# Reading a Binder Against the HTH cro/C1-type Domain-Containing Protein

Our target is the HTH cro/C1-type domain-containing protein, and its sequence is: MLTEEKYKNFLASELFLARKKSKLTQDNVADILVDKYKIRANRTTIAKYENGLQTPPLYTLQCLSNIYNCEIINFFHNINNDKNYLAYGGKHISAKKENLLKQIAEKNIPDAILDLIQNAIEQY

The binder is a small helical protein, and its starting sequence is: MEELRRGLERARRDPQMSQDDYADLGNEMFYNYNETSSRADRRELLRLMKETHTLAGQRAREGGEPDEAVAMAFERAEQLQRKLDQ

Structure prediction before any mutation:
């Protein structure tokens, strides 16, 4: 059963990971919240979120998802200790596969290449 | 786990680490704490977290920059330890 404490631990870990992937310091994030979104924050505010000591208000969480360039739903979906399992239709997905999917989404891949990938999958 | 232990040992020897660096190390330990189902691993990770936050607090005081979040993070690791020991 998802308890409030388990959710706070999950959210803290997700916020930390998202910030690290974005290559931002806690100070950087706080400054953006203040300057762009007019939210009172400092490094300690971000630290408390990332240690599960404080839960960000929903608006702040939306702003953080924008800052980290990720979907806000990523902060809500770890009920069974496996966030990737829930995100990918109840299936585990390797780090290699996850990274490849991100590259496909981020790059302008020609249809000819997509066709090759699809054909390889169908032969599998 | 061994990489986290080595990270802490490097932190002990490097007086120039920033409070952001200590927070990153401790949060990496906390991330691993949330990902494992091993009770033994959880105990070790909480021990490492407490040591990391203790070091961070010492360095903050030496720099004249007390850090409330460091003290609170230590207390949270203590709370998690007490629950794990039940």
């Amino acid at each position: 059963m998802l308890t409030e404490e388990k959710y706070k631990n999950f959210l803290a870990s997700e916020l930390f990971l998202a910030r690290k992937k974005s290559k931002l310091t806690q100070d950087n994030v706080a400054d953006i919240l203040v300057d762009k979104y007019k939210i009172r924050a400092n490094r300690t505010t971000i630290a408390k979120y990332e240690n599960g000591l404080q839960t960000p208000p929903l608006y702040t969480l939306q702003c953080l998802s924008n800052i980290y360039n990720c979907e806000i739903i990523n902060f809500f979906h770890n009920i069974n200790n496996d966030k990737n399992y829930l995100a990918y239709g109840g299936k585990h997905i390797s780090a290699k596969k996850e990274n490849l999917l991100k590259q496909i989404a981020e790059k302008n891949i020609p249809d000819a290449i997509l066709d090759l990938i699809q054909n390889a999958i169908e032969q599998y | 786990m061994e990489e986290l232990r080595r990270g802490l040992e490097r932190a002990r020897r490097d007086p120039q680490m920033s409070q952001d660096d200590y927070a990153d190390l401790g949060n990496e330990m906390f991330y691993n704490y949330n990902e494992t189902s091993s009770r033994a691993d959880r105990r070790e990770l909480l021990r490492l977290m407490k040591e990391t936050h203790t070091l961070a607090g010492q360095r903050a005081r030496e720099g004249g920059e007390p850090d409330e979040a460091v003290a609170m993070a230590f207390e949270r690791a203590e709370q998690l330890q007490r629950k794990l020991d039940q």

Every structure and every binding outcome here is computed by a model, not measured at the bench.

## D to K at position 20, with D to A at position 67

What happens when an acidic residue on the binder's helix 2, D20, becomes basic, while D67 on helix 4 loses its charge? Computed binding goes down, and the best design so far stays as it was. In that design D20 sits near the target's D27, like charge beside like charge, while D67 forms a salt bridge with the target's R43. The model gives no trustworthy placement for this candidate, so its new contacts can't be read. Alanine cannot form the salt bridge, which may be part of the cost, but the two mutations are not separated.

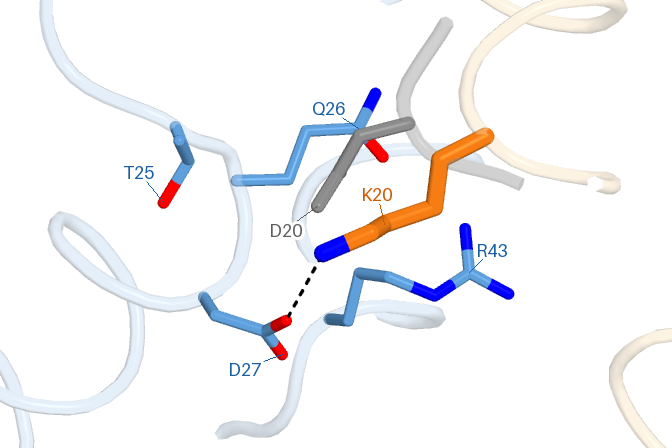
D to K at position 20, with the old side chain in gray, the new one in orange, and the target's T25, Q26, D27 and R43 in blue. Dashes in these pictures mark polar contacts in a single prediction; the text goes by what most predictions agree on, which may be fewer bonds.

## D to M at position 20, with A to Q at position 69

Suppose position 20 instead takes a neutral, greasy side chain, and A69 on helix 4 becomes a longer, polar one. Does that help? The candidate is inferior by the score, so neither mutation is kept. Methionine removes the like-charge pairing with the target's D27, yet no gain follows. A69 rests against the target's T44, and glutamine is bulkier, so crowding there is possible. With no reliable pose, that remains a guess.

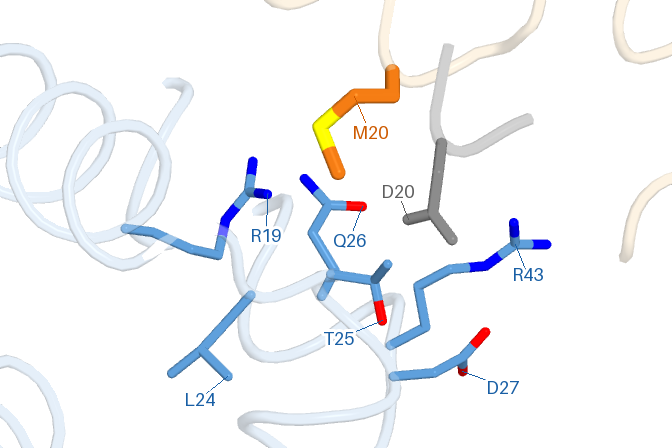
D to M at position 20, drawn with the target's R19, L24, T25, Q26, D27 and R43.

## N to Q at position 27, with F to K at position 30

Can helix 2 trade N27 for its longer cousin and F30 for a charged lysine? This pair is predicted to be damaging, and the best design so far is unchanged. N27 lies against the target's F16 and E50 and hydrogen-bonds to E50; F30 lies against the target's N9 and N51. The model does not settle on a believable arrangement for the variant. Lysine puts a charge where a nonpolar aromatic ring sat, a plausible source of trouble, though glutamine may share the blame.

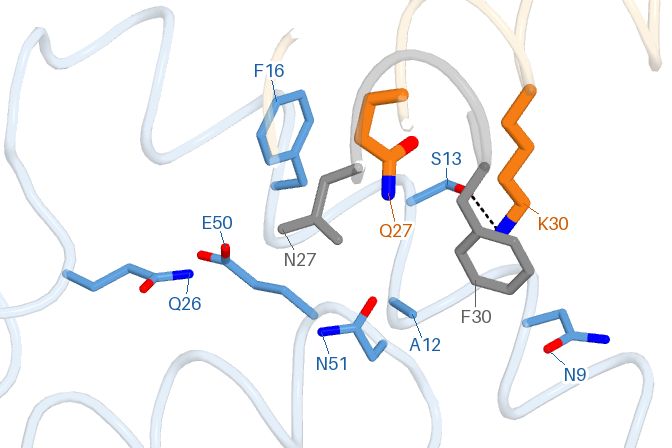
N to Q at position 27 and F to K at position 30, drawn with the target's N9, A12, S13, F16, Q26, E50 and N51.

## N to Y at position 27, with M to Q at position 72

What if position 27 gets an aromatic ring to meet the target's F16, while M72 on helix 4 turns polar? The candidate is predicted to bind more weakly, and it is set aside. Before the change, N27 touches F16 and E50 with a hydrogen bond to the latter, and M72 covers the target's K48 and L53. The new pose is too uncertain to interpret. Tyrosine is much larger than asparagine, so it may not fit the same space, but glutamine's loss of greasy character at 72 is an equally open explanation.

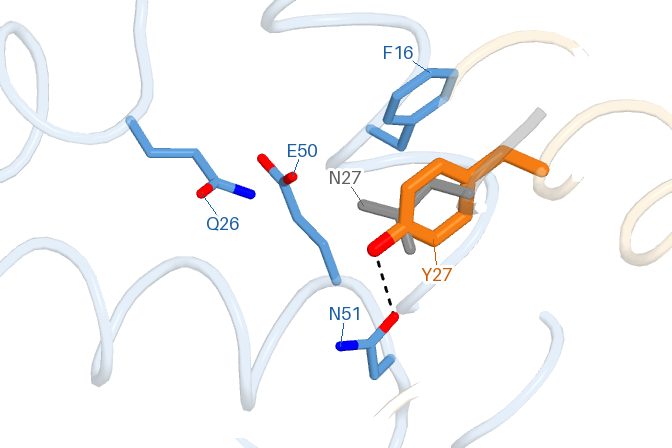
N to Y at position 27, drawn with the target's F16, Q26, E50 and N51.

## E to L at position 68, with L to I at position 80

On helix 4, what does E68 contribute, and does it matter if L80 becomes its isomer? Computed binding goes down, so both positions keep their original residues. E68 makes a salt bridge with the target's K48, whereas L80 only grazes E5 and N9. Leucine carries no charge to answer that lysine, which is the likelier reason for the drop. The variant's own contacts are not predicted with enough confidence to check it.

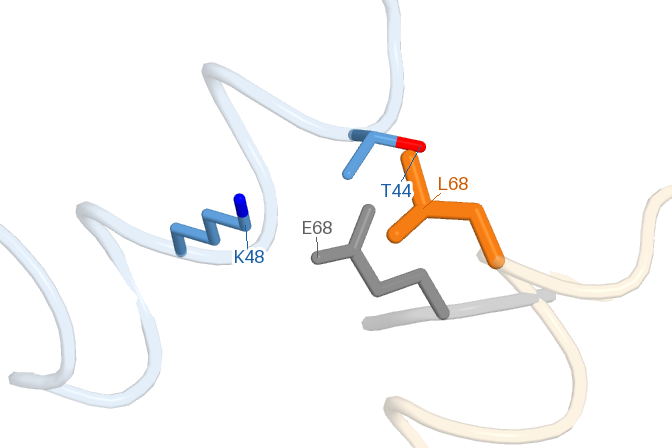
E to L at position 68, with the variant laid onto the earlier design's pose, near the target's T44 and K48.

## N to Q at position 34, with M to Q at position 72

N34, farther along helix 2, and M72 on helix 4 both become glutamine. Is the extra length at 34 harmless? By the score this candidate is inferior to the best design so far, which carries on unaltered. N34 hydrogen-bonds to the target's S13 and to the backbone of N9, and M72 lies over K48 and L53. Glutamine keeps the amide of asparagine but is longer, so it may not hold the same bonds. Without a dependable pose, and with M72 altered too, the cause stays unsettled.

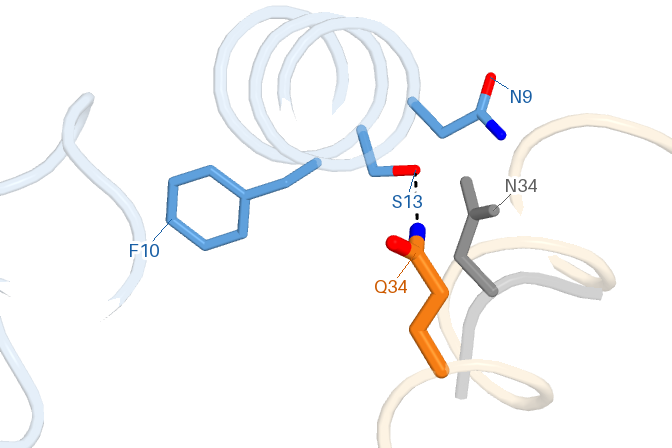
N to Q at position 34, drawn with the target's N9, F10 and S13.

## F to K at position 30, with M to A at position 72

Now lysine goes into position 30 while M72 is trimmed to alanine. Can the interface spare both nonpolar side chains? It is predicted to be damaging, and nothing is carried forward. F30 had the target's N9 and N51 as neighbors; M72 had K48 and L53. Between them, the mutations remove a good deal of nonpolar surface, which may weaken the fit. The model cannot say with confidence where the altered binder sits.

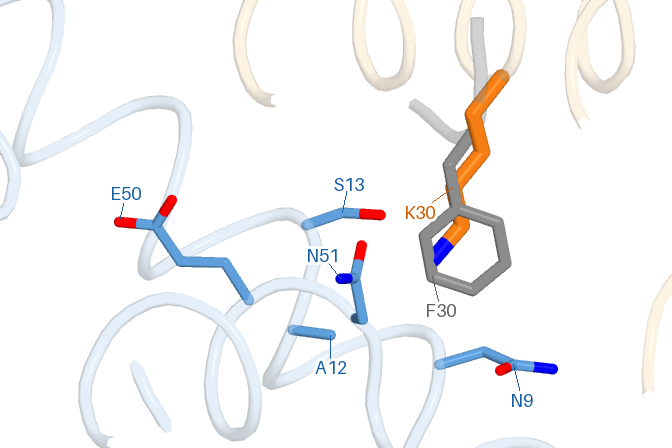
F to K at position 30, drawn with the target's N9, A12, S13, E50 and N51.

## E to Y at position 28, with E to W at position 68

Would large aromatic rings do better than glutamates at position 28 on helix 2 and position 68 on helix 4? The model expects weaker binding, and the best design so far holds its place. E28 lies against the target's F16, so a ring there sounds attractive on paper. E68, however, pairs with K48, and tryptophan cannot supply the negative charge. That loss may outweigh anything tyrosine offers, although the uncertain pose leaves the matter open.

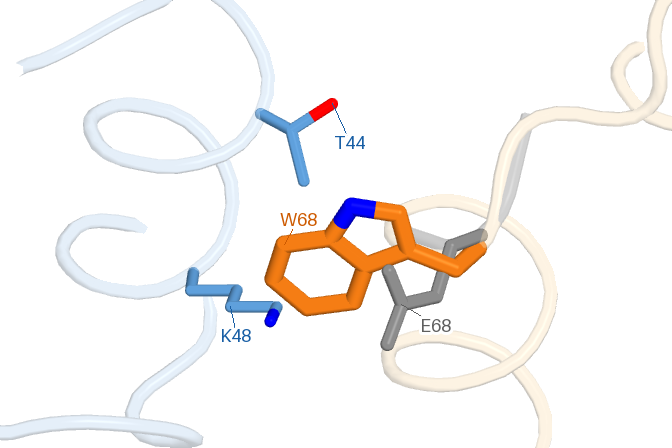
E to W at position 68, with the variant laid onto the earlier design's pose, near the target's T44 and K48.

## S to D at position 37, with V to I at position 70

Here are two positions with no steady contact to the target: S37 in a loop and V70 on helix 4. Can changing them matter at all? Computed binding goes up by a large margin, and both mutations join the best design so far. Neither new side chain touches the target, but the surroundings rearrange. The binder's Q19 now meets the target's R43, and M72 reaches T44 and A47. Meanwhile, D67 loses its salt bridge with R43, A69 leaves T44, and N34 gives up its hydrogen bond to the backbone of N9. These mixed shifts do not explain so large a gain, nor do they show which mutation matters.

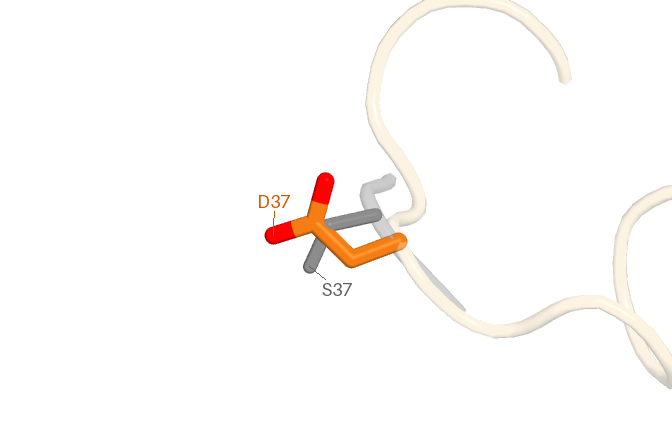
S to D at position 37, where no target residue is close enough to be drawn.

## F to H at position 30, with M to A at position 72

If lysine was a drastic choice at position 30, is histidine, which keeps a ring, a gentler one? With M72 again cut to alanine, the candidate is far inferior by the score and is dropped. F30 still neighbors the target's N9 and N51, while M72 now covers T44, A47 and K48. Histidine is smaller and more polar than phenylalanine, and alanine is much shorter than methionine, so lost nonpolar contact is a reasonable suspicion. The new arrangement is not predicted clearly enough to confirm it.

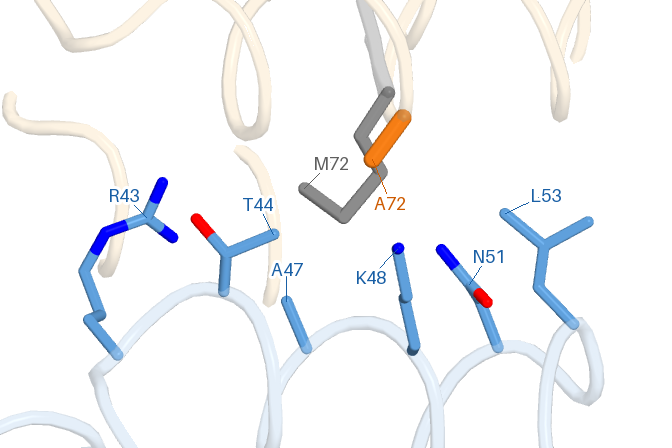
M to A at position 72, drawn with the target's R43, T44, A47, K48, N51 and L53.

## N to Q at position 27, with M to A at position 72

And if F30 is left alone, with glutamine at 27 and alanine at 72? Predicted binding is much weaker, so the best design so far remains. N27 touches the target's F16 and hydrogen-bonds to E50; M72 spreads over T44, A47 and K48. Alanine is too short to cover the same surface, a probable part of the loss. Glutamine's share cannot be judged, because no convincing pose emerges.

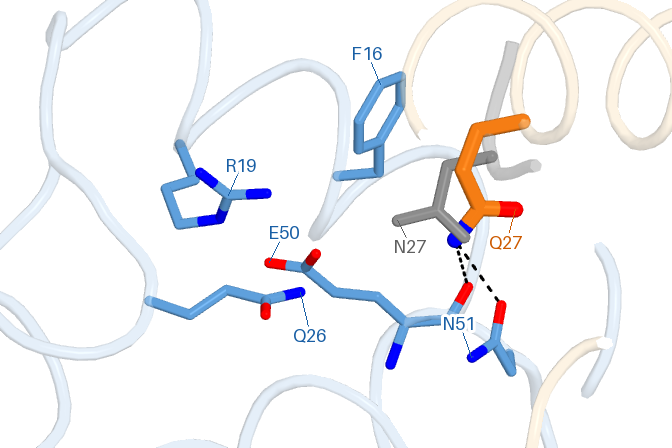
N to Q at position 27, drawn with the target's F16, R19, Q26, E50 and N51.

## N to F at position 27, with F to N at position 30

What if the aromatic ring moves along helix 2, with phenylalanine at 27 and asparagine at 30? The swap is predicted to be damaging, and it is not adopted. This time the contacts are readable. F27 gathers the target's S13, F16 and L17 but loses the hydrogen bond to E50. N30 makes only slight contact with N9 and S13, and no longer reaches N51. The whole pose shifts, and the binder's D20 and Q19 lose contacts as well. The smaller, polar residue at 30 probably gives up more than the new ring recovers.

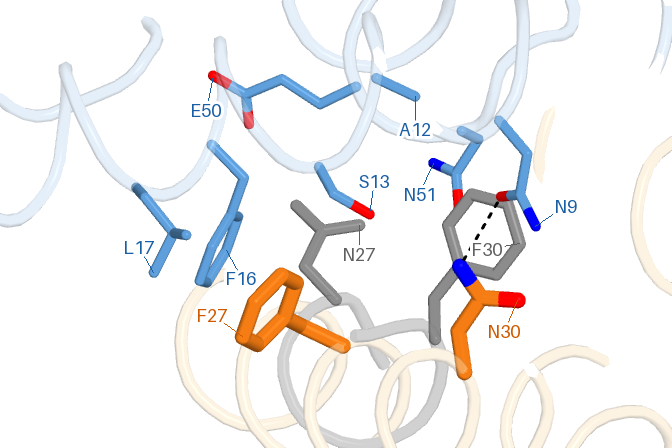
N to F at position 27 and F to N at position 30, drawn with the target's N9, A12, S13, F16, L17, E50 and N51.

## E to F at position 35, with E to Q at position 75

Two glutamates without steady contacts now change: E35 near the end of helix 2, and E75 on helix 4. Can idle positions be put to work? This candidate is superior by the score, and both mutations are carried forward. F35 settles against the target's F10, while Q75 just reaches L53. Nearby, N34 also meets F10 and regains its hydrogen bond to the backbone of N9, and N27 rests on E50 again. One aromatic ring meeting another is a sensible reason for the gain, though Q75 may contribute.

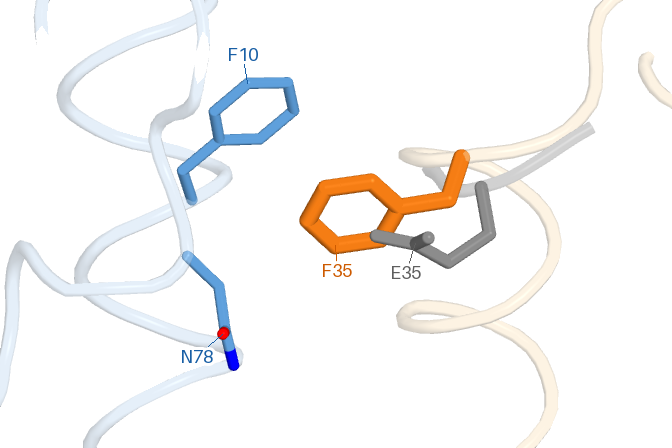
E to F at position 35, drawn with the target's F10 and N78.

## Y to V at position 31, with R to E at position 39

Is it wise to swap a large tyrosine on helix 2 for a small valine, while R39 on helix 3 reverses its charge? The model predicts tighter binding, and the pair enters the best design so far. Y31 touched the target's L17; V31 touches S13, F16 and L17. Some contacts disappear elsewhere: D20 drops its hydrogen bond to the backbone of Q26, and D24 moves off F16. A compact, nonpolar side chain seems to suit this spot. E39 has no steady contact, so any effect it has is hidden from view.

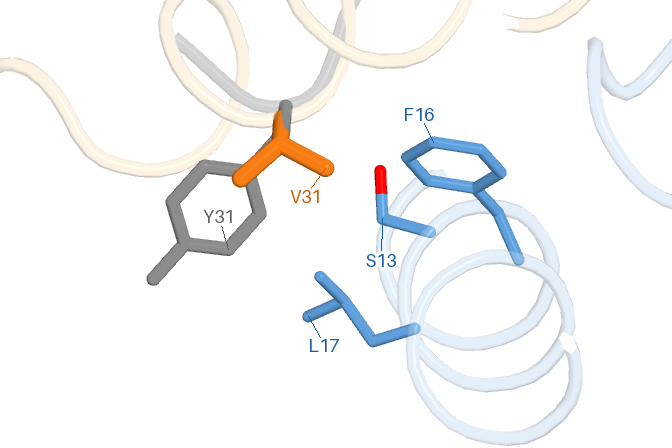
Y to V at position 31, drawn with the target's S13, F16 and L17.

## D to F at position 24, with Q to I at position 79

Since rings and greasy side chains have their uses on helix 2, why not put phenylalanine at position 24, with isoleucine at 79 on helix 4? Computed binding goes down sharply, and the candidate is rejected. D24 makes salt bridges with the target's R19 and K20. F24 instead lies against F16, L17 and K20, while residue 79 loses its faint touch on L53. The pose shifts, costing N27 its bond to E50 and E28 its contact with F16. Giving up a negative charge beside two basic residues is the likeliest problem.

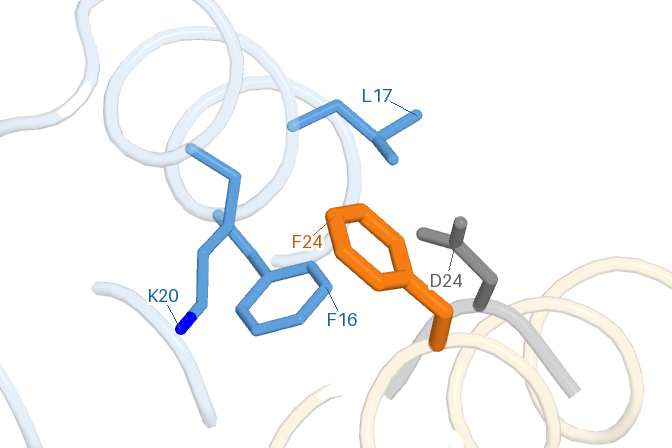
D to F at position 24, with the old binder laid onto the new pose, near the target's F16, L17 and K20.

## E to S at position 28, with F to K at position 30

Position 30 is offered lysine again, this time beside a shortened residue at 28. Do new hydrogen bonds pay for the loss of the ring? The pair is predicted to be strongly damaging, so it goes no further. K30 does bond to the target's S13 and to the backbone of E50, and it stays against N51. But it leaves N9, and S28 hardly meets F16. Around them, V31 loses S13, N34 loses its packing with N9, and E68 loses its bond to N42. Swapping nonpolar surface for polar contacts appears to be a poor bargain here.

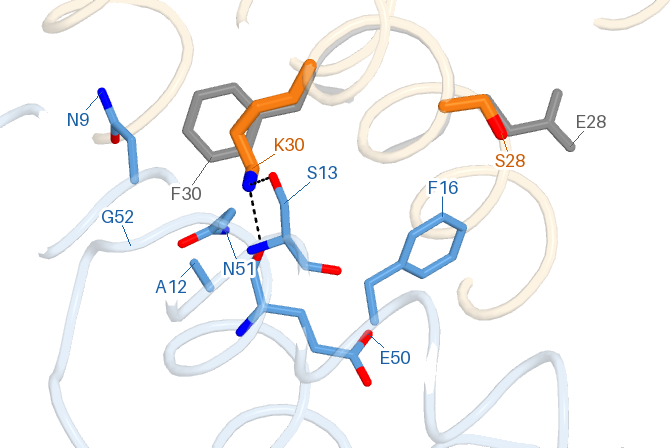
F to K at position 30 and E to S at position 28, drawn with the target's N9, A12, S13, F16, E50, N51 and G52.

## T to S at position 36, with G to R at position 63

What about two more positions away from the target, T36 in a loop and G63 on helix 3? The mutations are predicted to be tolerated: the score hardly moves, and the best design so far is kept as it is. Neither residue has a steady contact before or after. The one change noted is that the binder's R42 comes near the target's K6, positive beside positive, with no clear effect on the outcome.

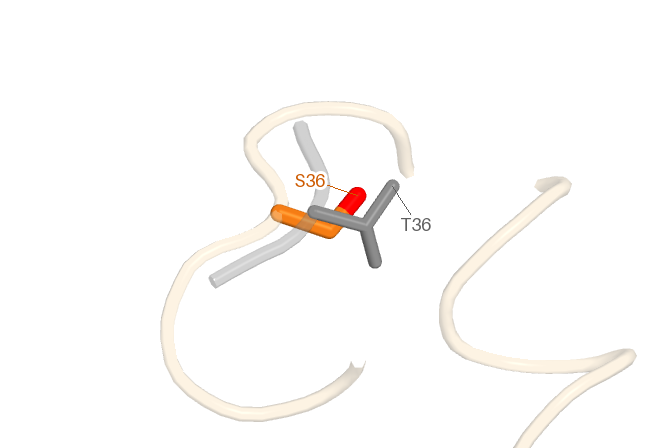
T to S at position 36, where no target residue is close enough to be drawn.

## V to A at position 31, with E to A at position 68

If a small residue suits position 31, is a smaller one better still? With E68 also cut to alanine, the candidate is predicted to bind far more weakly, and it is discarded. V31 had the target's S13, F16 and L17; A31 only brushes S13. E68 had a salt bridge with K48, a hydrogen bond to N42 and contact with T44, of which A68 keeps a trace at T44. Both lost nonpolar bulk and lost charge are plausible causes, and the pairing hides their shares.

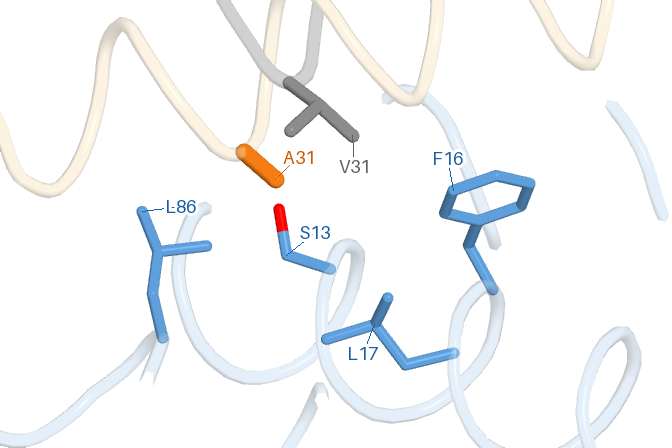
V to A at position 31, drawn with the target's S13, F16, L17 and L86.

## D to E at position 20, with K to I at position 83

Finally, can D20 keep its charge but gain length, while K83 near the end of helix 4 turns nonpolar? The result is far inferior by the score, and the best design so far stands. E20 actually looks busier: it forms a salt bridge with the target's R19, touches T25 and Q26, and bonds to the backbone of Q26. I83, though, has no steady contact where K83 had a salt bridge with the target's E5. That lost charge pairing is the visible candidate for the drop, but it may not be the full story.

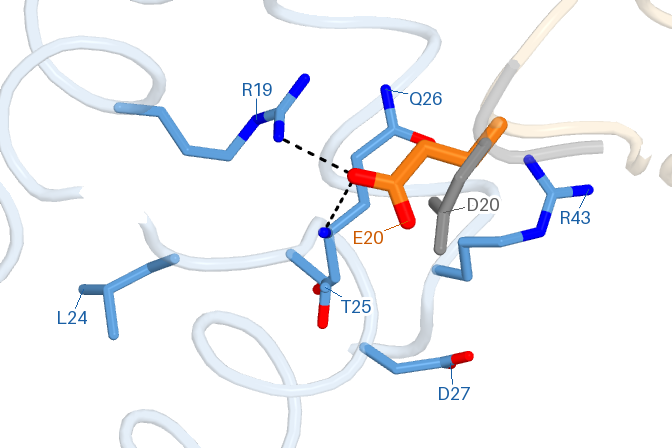
D to E at position 20, drawn with the target's R19, L24, T25, Q26, D27 and R43.

## The design that remains

The overall best is the candidate with V at position 31, along with the mutations carried into it: D37, I70, F35, Q75 and E39. It is predicted to bind far more tightly than the starting design, and its sequence is: MEELRRGLERARRDPQMSQDDYADLGNEMFVNYNFTDSEADRRELLRLMKETHTLAGQRAREGGEPDEAIAMAFQRAEQLQRKLDQ

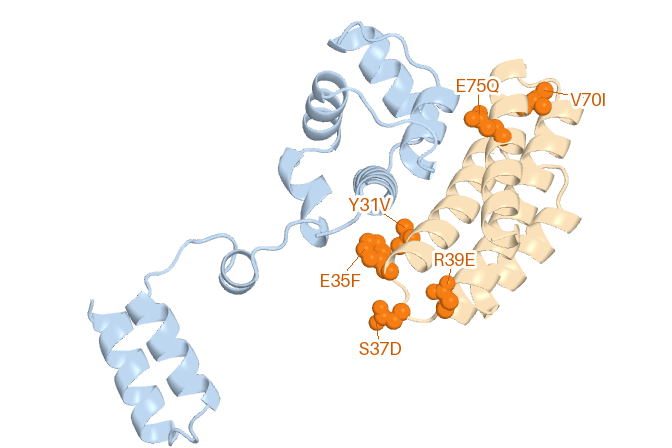
The whole final complex, with the target in pale blue, the binder in pale orange, and the side chains that differ from the start as orange spheres.

## What this target wants from a binder

So what do the predictions favor? On helix 2, they favor a nonpolar core framed by polar and acidic residues. Position 30 wants phenylalanine, against the target's N9 and N51; lysine, histidine and asparagine all score worse, always with a partner mutation. Position 31 favors valine, which meets S13, F16 and L17; tyrosine looks too large and alanine too small, with the same caution about partners. Position 35 favors an aromatic ring against F10.

The polar places matter too. Asparagine at 27 bonds to the target's E50, and neither a longer amide nor a ring improves on it. Asparagine at 34 serves N9 and S13. Aspartate at 24 answers the basic R19 and K20. Glutamate at 28 lies along F16, and neither tyrosine nor serine helps in the pairs tried. Position 20 is a puzzle: aspartate sits near the target's D27, yet lysine, methionine and glutamate all arrive in losing pairs, and the contacts don't tell us why.

On helix 4, methionine at 72 covers T44, A47 and K48, and shorter or more polar replacements coincide with losses. Glutamate at 68 pairs with K48, and lysine at 83 with E5, so removing either charge looks unwise. Arginine at 76 bonds to the backbone of N51 and lies against L53, but it is never varied, so its importance is only inferred.

What should a designer avoid? Chiefly, stripping charge from residues that face an opposite charge, and putting polar or charged groups where F30 and M72 sit. More contacts alone are no guarantee, as F27 and E20 show. And positions away from the interface deserve a look: D37 and I70 arrive together with a large predicted gain that the contacts cannot explain.